Biochemist: The target is a bacterial RiboL-PSP-HEPN domain-containing protein, possibly just one domain of it.

Its sequence: MTSRAYAIFETGMQDVAKLIQLFDNLESQEQRQQYEVLKRAALVMTAAAWETYIEAFAIEQVEAKLALSEDEFTAAYIRRRLDHEINRLHNPTSDKVKKLFIEFLGVDITESWRWNNYTPKEARERLDKWLKMRGDAVHQICQSGDPKNAHLVKREDLDKAVRFFRELANSTDGIIK

The starting 73-residue minibinder: SEEEAEEEEENEILPRRFRRGYRKFFRTGRKIIAQYERIDEGDPADIERAEALFDELLQIEDDLKALKRRLAR

The two are predicted to dock like this:
Amino acid sequence: MTSRAYAIFETGMQDVAKLIQLFDNLESQEQRQQYEVLKRAALVMTAAAWETYIEAFAIEQVEAKLALSEDEFTAAYIRRRLDHEINRLHNPTSDKVKKLFIEFLGVDITESWRWNNYTPKEARERLDKWLKMRGDAVHQICQSGDPKNAHLVKREDLDKAVRFFRELANSTDGIIK
Amino acid sequence: SEEEAEEEEENEILPRRFRRGYRKFFRTGRKIIAQYERIDEGDPADIERAEALFDELLQIEDDLKALKRRLAR
Repeated sequence: MTSRAYAIFETGMQDVAKLIQLFDNLESQEQRQQYEVLKRAALVMTAAAWETYIEAFAIEQVEAKLALSEDEFTAAYIRRRLDHEINRLHNPTSDKVKKLFIEFLGVDITESWRWNNYTPKEARERLDKWLKMRGDAVHQICQSGDPKNAHLVKREDLDKAVRFFRELANSTDGIIK
Repeated sequence: SEEEAEEEEENEILPRRFRRGYRKFFRTGRKIIAQYERIDEGDPADIERAEALFDELLQIEDDLKALKRRLAR
């Protein structure tokens, strides 16, 4: 069983895969240099897919808990608190995600972040690194325009980021089993 | 359509206040895909158009950020 939040994530990641396919279909190194924007878009959209996933997943899990309660006053308060915290949740780093799920669900969800090559600690650090890379790529393009800035997205890093976020979302979603 | 059905599912569980913004963001990403489904030998106009669509993605994200800050007050 997978969450509705995960289905949204997968839909977004299908679009990312199409962008990557378009980039990989370029026939020359010169074209790949000219179309660097496709890799930047793929990274930005991957991070957005994760952000929408974790916001939706938190809401979905809290609502499932609230459905078991008949105390409408308490449920309304929890919904307002969750809304407030999600409104502040931009760039969902590992610490932000951990604190959100501890507060509203009583679990350190980042402890679910384990797979072949990752412990929870390594996954937390890597998430924060990928989100920083995404932030650097966005801010430099919008503000400087200087082509000598070395924050171009490397093709191999894009592949690693996409695989990482797929495993991260899958591991996170696995807590509802 | 299948895309509209998927967006309706997204609207049902995403924060209501951000649904339109998230939908617009991913739709703009699909415009980049459509622009380049037939990449034609590095036409400078295609490159300029992809950059413009990417700037639009970033603007939508900034608009979502501004909305979040307003609602957090």

What is the site like?

Structural biologist: Mostly helical. The target's Val37, Ala41, Val44, Met45 and Ala48 form a nonpolar stretch, with Tyr35 at one end and the acidic Glu51 and Glu55 at the other. None of these binders has been made or assayed, so structures and outcomes alike are computed.

Biochemist: Call the best design so far the template. The first candidate carries E10L and R17Y. Binder Glu10 grazes target Ile8, and binder Arg17 forms a salt bridge with target Asp83. Is predicted binding improved, or does it regress?

Structural biologist: It regresses. The new leucine finds no lasting partner, and the tyrosine only brushes target Asp83 and Asn87. Losing the salt bridge is a plausible cost, though either substitution could contribute.

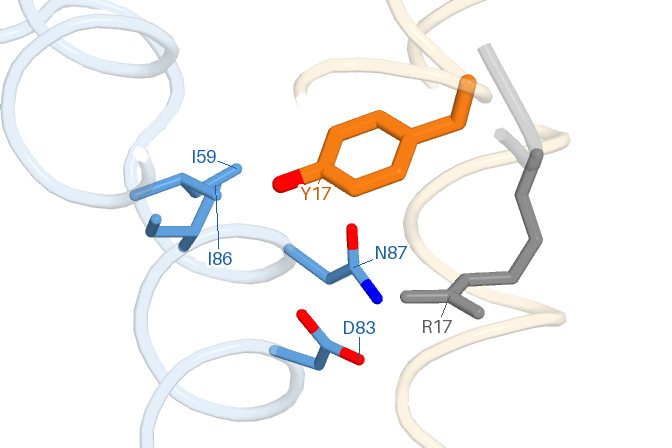
R17Y near target Asp83 and Asn87, with the old side chain gray, the new one orange and target residues blue. In every panel, a dashed line is a polar contact in that particular model; the text counts only contacts that most of the models share.

Biochemist: In the binder's third helix, Ile47 rests against target Gln34 and Tyr35. Would you expect I47P to loosen the hold?

Structural biologist: No, it is predicted to tighten it, and this becomes the template. Proline keeps both partners, while target Tyr35 gains contact with binder Ala50 and a hydrogen bond to the backbone of binder Asp46. Proline's rigidity may steady the start of the helix.

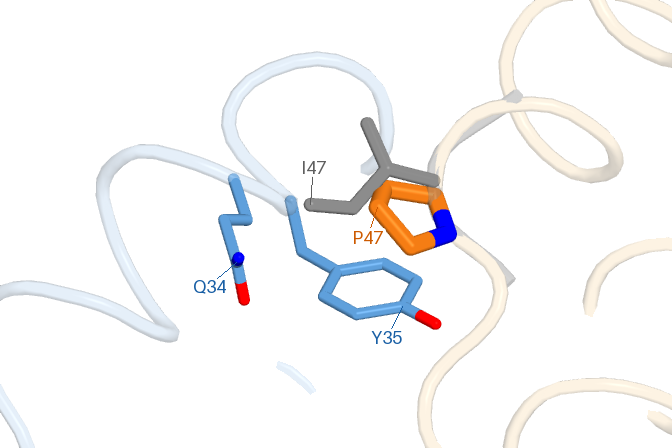
I47P beside target Gln34 and Tyr35.

Biochemist: Binder Ile13, in the first helix, touches target Arg4, Ala56 and Ile59, and binder Ala50 meets target Tyr35. How do I13G and A50L affect predicted binding?

Structural biologist: Negatively, and severely so. No reliable bound arrangement emerges. Glycine removes a nonpolar side chain and leucine adds bulk, but this pair cannot separate their effects.

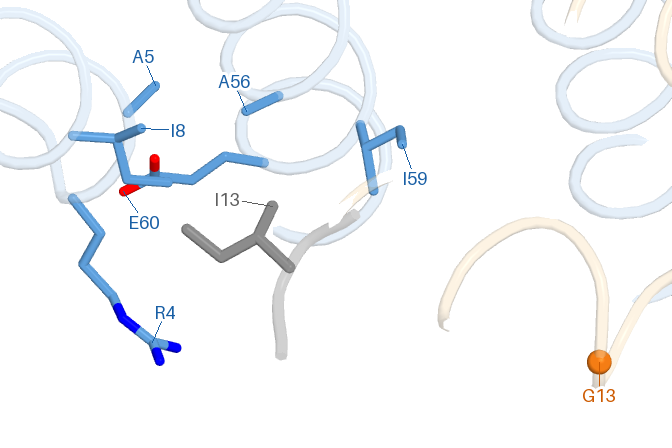
I13G, with the variant laid onto the template's pose, near target Arg4, Ala56 and Ile59.

Biochemist: And A50L alone, at that contact with target Tyr35: improvement or regression?

Structural biologist: A large predicted regression, again without a dependable pose. Leucine probably needs more room than is available there. It could account for the previous result by itself, leaving glycine's effect unknown.

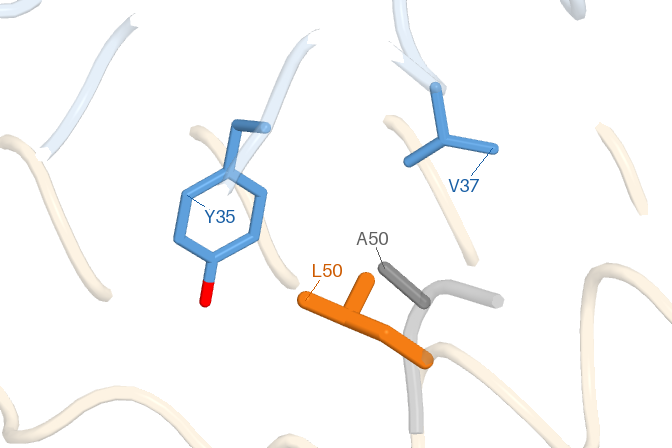
A50L, with the variant laid onto the template's pose, near target Tyr35 and Val37.

Biochemist: In the binder's third helix, Phe54 covers target Val37, Arg40, Ala41 and Val44, while Leu58 meets target Val44 and Val138. Would F54I with L58W loosen the hold?

Structural biologist: Yes, greatly, according to the prediction, which cannot place the binder with confidence. Shrinking one side chain while enlarging its neighbour may spoil the fit to this nonpolar surface.

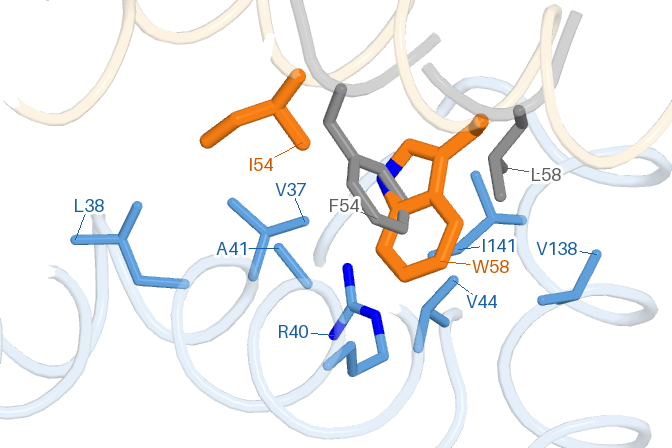
F54I and L58W with target Val37, Arg40, Val44 and Val138.

Biochemist: Binder Ile39 touches target Tyr35. Binder Lys68 forms salt bridges with target Glu51 and Glu55, touches Asn87 and hydrogen-bonds to the Leu89 backbone. What is the effect of I39V with K68N?

Structural biologist: Strongly negative, as computed. Valine scarcely reaches target Tyr35, and asparagine retains only target Asn87. Binder Tyr22 also loses its hydrogen bond to target Glu55. The missing positive charge probably matters, though the shorter valine may too.

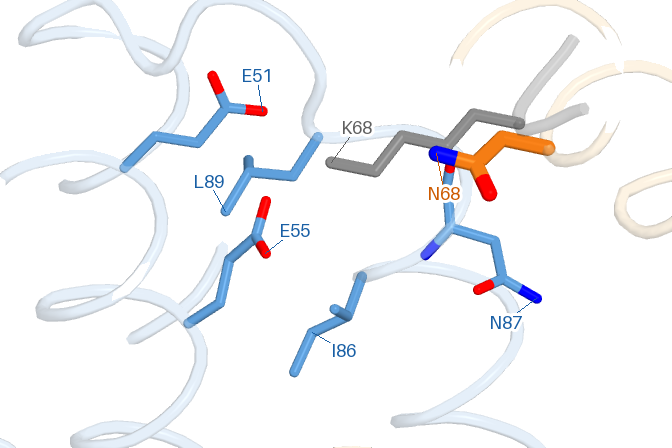
K68N near target Glu51, Glu55, Asn87 and Leu89.

Biochemist: In the second helix, binder Arg17 pairs with target Asp83 and hydrogen-bonds to Asn87, while binder Tyr36 lies against target Leu22, Tyr35 and Leu38. Is R17L with Y36W an improvement or a regression?

Structural biologist: A large regression in modelled binding. Tryptophan keeps the same neighbours, while leucine trades the polar bonds for contact with target Ile59. That trade may be costly, but the larger ring could share the blame.

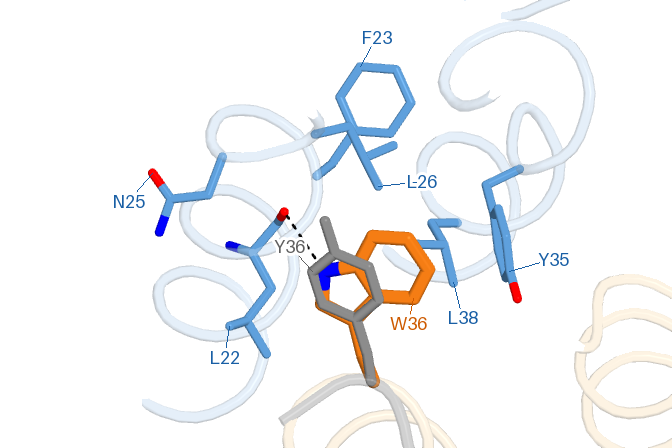
Y36W among target Leu22, Tyr35 and Leu38.

Biochemist: Binder Leu57 skims target Val44 and Met45, and binder Arg69 has no regular partner. Would you expect L57I with R69N to loosen the hold?

Structural biologist: Yes, the predicted hold is much looser. Isoleucine just reaches target Val44, asparagine brushes target His90, and binder Tyr36 loses target Tyr35 and Leu38. The local contacts explain little, although both new residues favor helices less than those they replace.

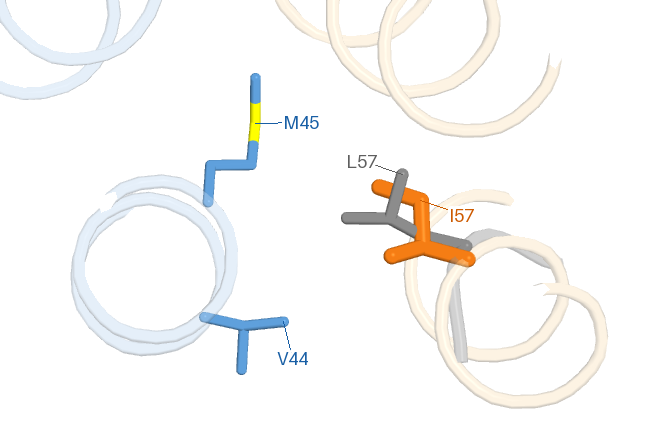
L57I near target Val44 and Met45.

Biochemist: In this template, binder Glu10 leans on target Ile8. What is the predicted effect of E10I?

Structural biologist: Negative. Isoleucine keeps that contact, and others appear elsewhere, but binder Phe26 loses target Gly12 and Ala49. The binder may be settling into a less favorable position.

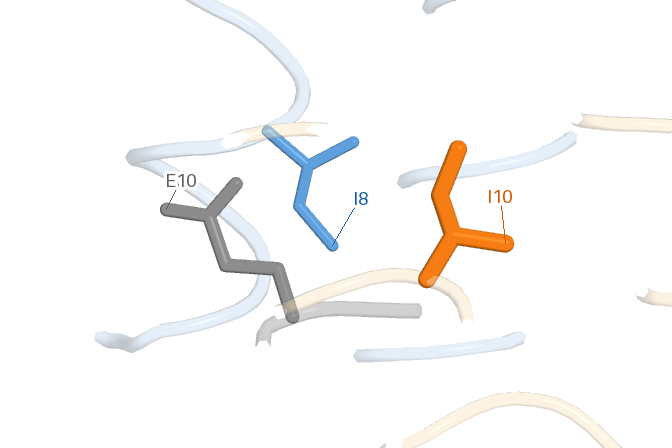
E10I beside target Ile8, with the old binder laid onto the new pose.

Biochemist: Gly29, in the binder's second helix, hardly reaches target Met45. Is G29A an improvement or a regression?

Structural biologist: A large predicted regression. Alanine makes fuller contact with target Met45, yet binder Leu14 loses target Thr52. The helices may approach so closely here that even a methyl group wedges them apart.

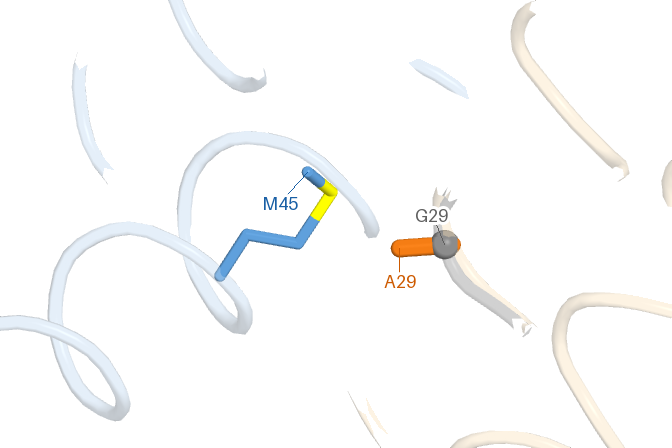
G29A opposite target Met45.

Biochemist: Back to binder Glu10, against target Ile8. Would E10Q loosen the hold?

Structural biologist: No, the computed hold is about the same, and the template stays. Glutamine touches target Ala7 and Ile8 and hydrogen-bonds to Thr11. Given the isoleucine result, a flexible polar side chain seems to suit this position, charged or not.

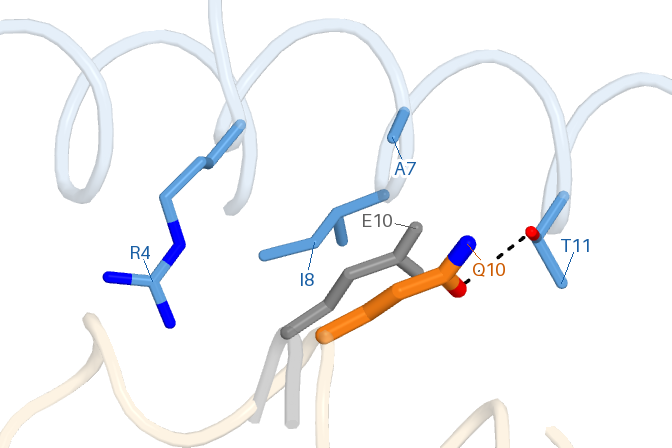
E10Q with target Ala7, Ile8 and Thr11.

Biochemist: Binder Phe25, in the second helix, spans target Val44, Met45 and Ala48. What is the effect of F25V?

Structural biologist: Strongly negative for predicted binding. Valine manages only a glancing contact with target Ala48. It is nonpolar too, but probably too short to cover the patch beneath the ring.

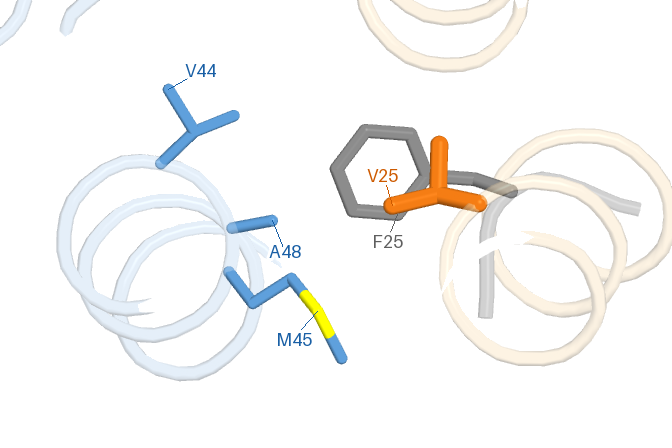
F25V facing target Val44, Met45 and Ala48.

Biochemist: Binder Gln35 grazes target Tyr35, and binder Lys65 touches His90 in a target loop. Is Q35V with K65A an improvement or a regression?

Structural biologist: A predicted improvement, so both enter the template. Neither new side chain has a steady partner. Binder Tyr36 gains target Val37 and a hydrogen bond to the target's Gln34 backbone, while the third helix loses contacts with target Tyr35. Removing a positive charge near target Arg134 might help, but neither substitution is isolated.

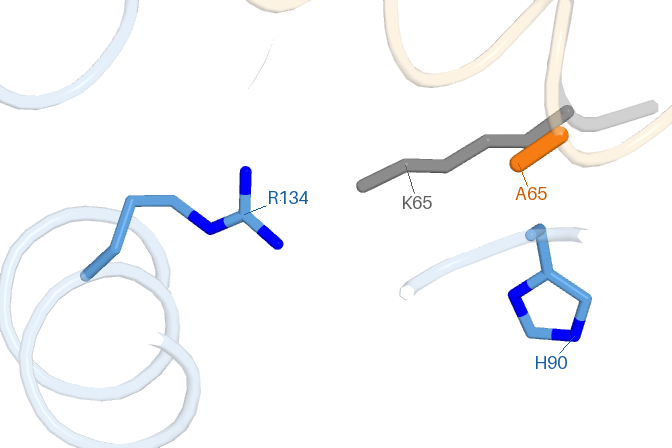
K65A near target His90 and Arg134.

Biochemist: In the binder's first helix, Glu7 has no stable contact and Asn11 only skims target Ile8. Would E7L with N11L loosen the hold?

Structural biologist: No, the modelled hold tightens, and both are carried forward. Binder Leu11 settles against target Ile8, and binder Leu7 lightly touches target Thr11. Nonpolar contact and leucine's preference for helices could both contribute.

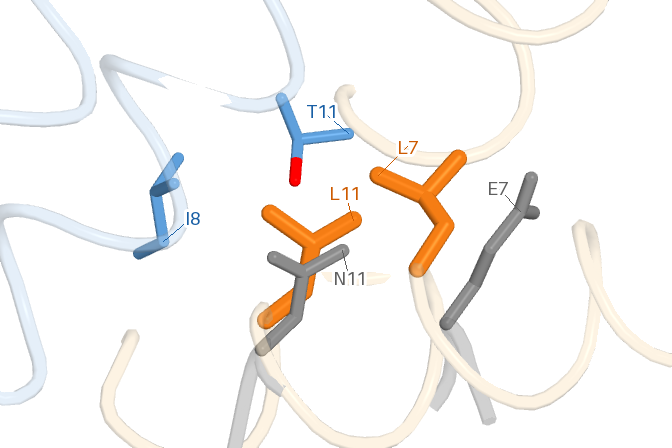
E7L and N11L beside target Ile8 and Thr11.

Biochemist: Binder Phe54 still covers target Val37, Arg40, Ala41 and Val44, and binder Leu58 meets target Val44 and Val138. What is the predicted effect of F54L with L58D?

Structural biologist: Negative. Leucine keeps the ring's partners and adds target Val138, while aspartate touches only that valine. A charge against a nonpolar surface is probably unfavorable, and losing the ring may also cost something.

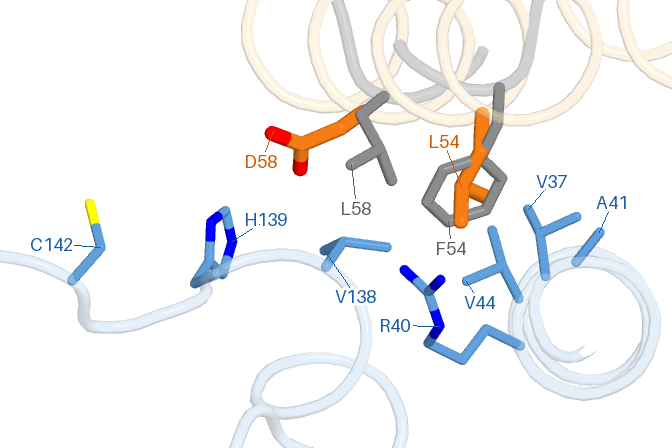
F54L and L58D with target Val37, Arg40, Val44 and Val138.

Biochemist: Binder Ala65 and Lys68 now both touch target His90, and the lysine still bridges target Glu51 and Glu55. Is A65Y with K68Q an improvement or a regression?

Structural biologist: A regression, as modelled. Tyrosine keeps target His90 and hydrogen-bonds to Arg134. Glutamine touches target Asn87 and His90 but forms no salt bridges. As with K68N, the lost charge is a likely cause, though neither occurs alone.

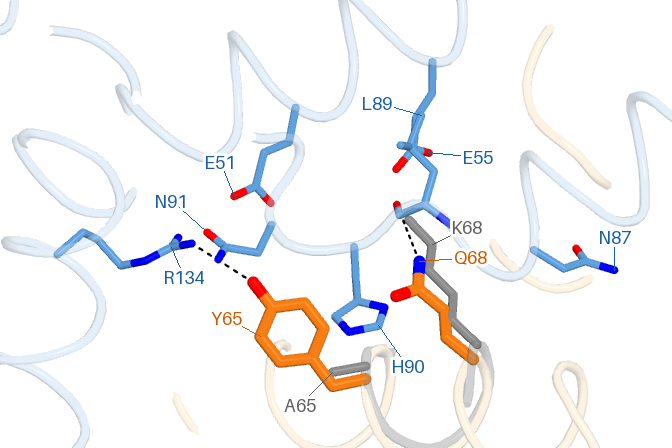
A65Y and K68Q near target Glu51, Glu55, His90 and Arg134.

Biochemist: Binder Phe25 sits on target Val44, Met45 and Ala48, and binder Phe54 on the adjoining patch around target Ala41. Would F25K with F54W loosen the hold?

Structural biologist: Yes, it is predicted to loosen greatly. Lysine retains only target Ala48. Tryptophan keeps its patch and adds target Ile141, but binder Leu58 loses target Val44. Burying a charge, crowding a neighbour, or both could be responsible.

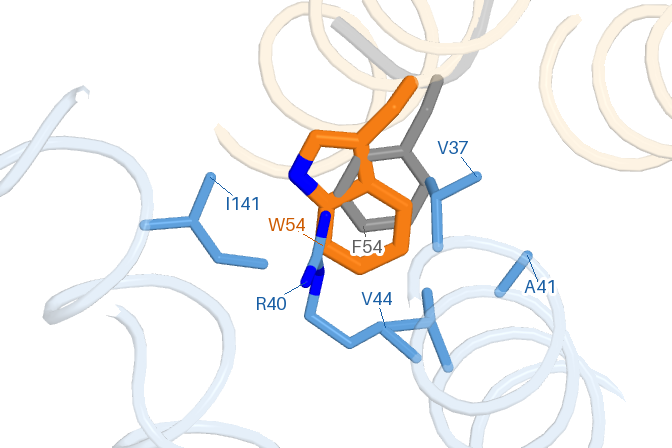
F54W with target Val37, Ala41, Val44 and Ile141.

Biochemist: Binder Ile13 now touches target Ala56 and Glu60, and binder Phe25 covers that same nonpolar patch. What is the effect of I13E with F25V?

Structural biologist: Strongly negative in the prediction. Glutamate forms a salt bridge with target Arg4, while valine again hardly reaches target Ala48. F25V alone is very costly in an earlier template, so it may explain this, and glutamate's own effect is unclear.

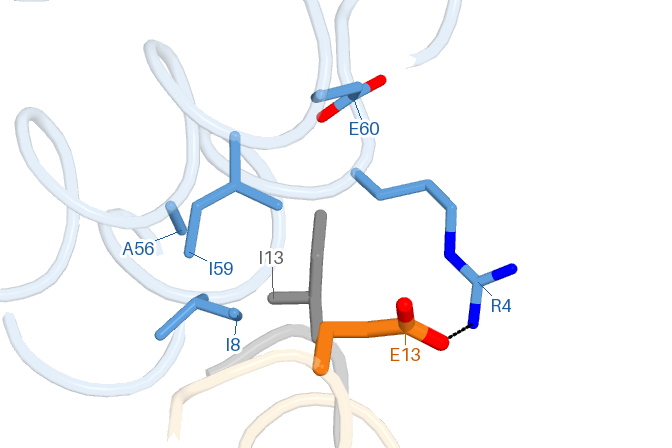
I13E near target Arg4, Ala56 and Glu60.

Biochemist: Which candidate ranks best overall?

Structural biologist: The one combining E7L, N11L, Q35V, I47P and K65A. Its predicted binding is far better than the start's, with a confidently modelled interface.

Its sequence: SEEEAELEEELEILPRRFRRGYRKFFRTGRKIIAVYERIDEGDPADPERAEALFDELLQIEDDLAALKRRLAR

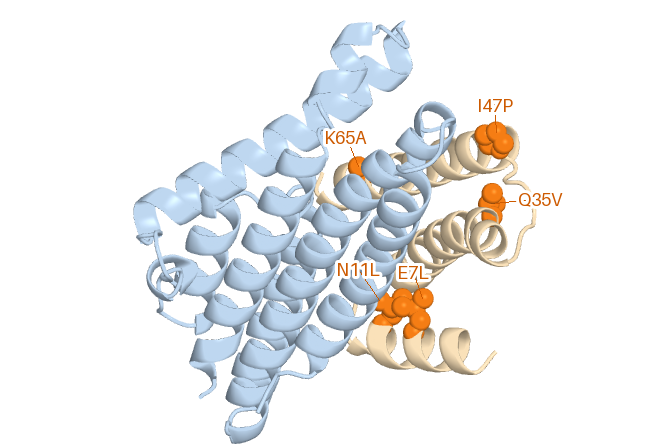
The final complex, with the target pale blue, the binder pale orange and side chains that differ from the start as orange spheres.

Biochemist: So what does this target want from a binder?

Structural biologist: The predictions favor a closely fitted nonpolar centre, with binder Phe25, Phe54 and Leu58 over the surface around target Val44. The case for a large ring is clearest at Phe25, since the other two change only in pairs. Around that centre, they favor complementary charges: binder Arg17 facing target Asp83, and binder Lys68 facing target Glu51 and Glu55.

At the binder's edges, they favor proline at position 47, a flexible polar residue at 10, leucines together at 7 and 11, and valine at 35 together with alanine at 65. They disfavor extra bulk at binder Gly29 or Ala50 and a short side chain in place of Phe25. Less certainly, they also disfavor putting charges in the nonpolar centre or giving up the salt bridges around it.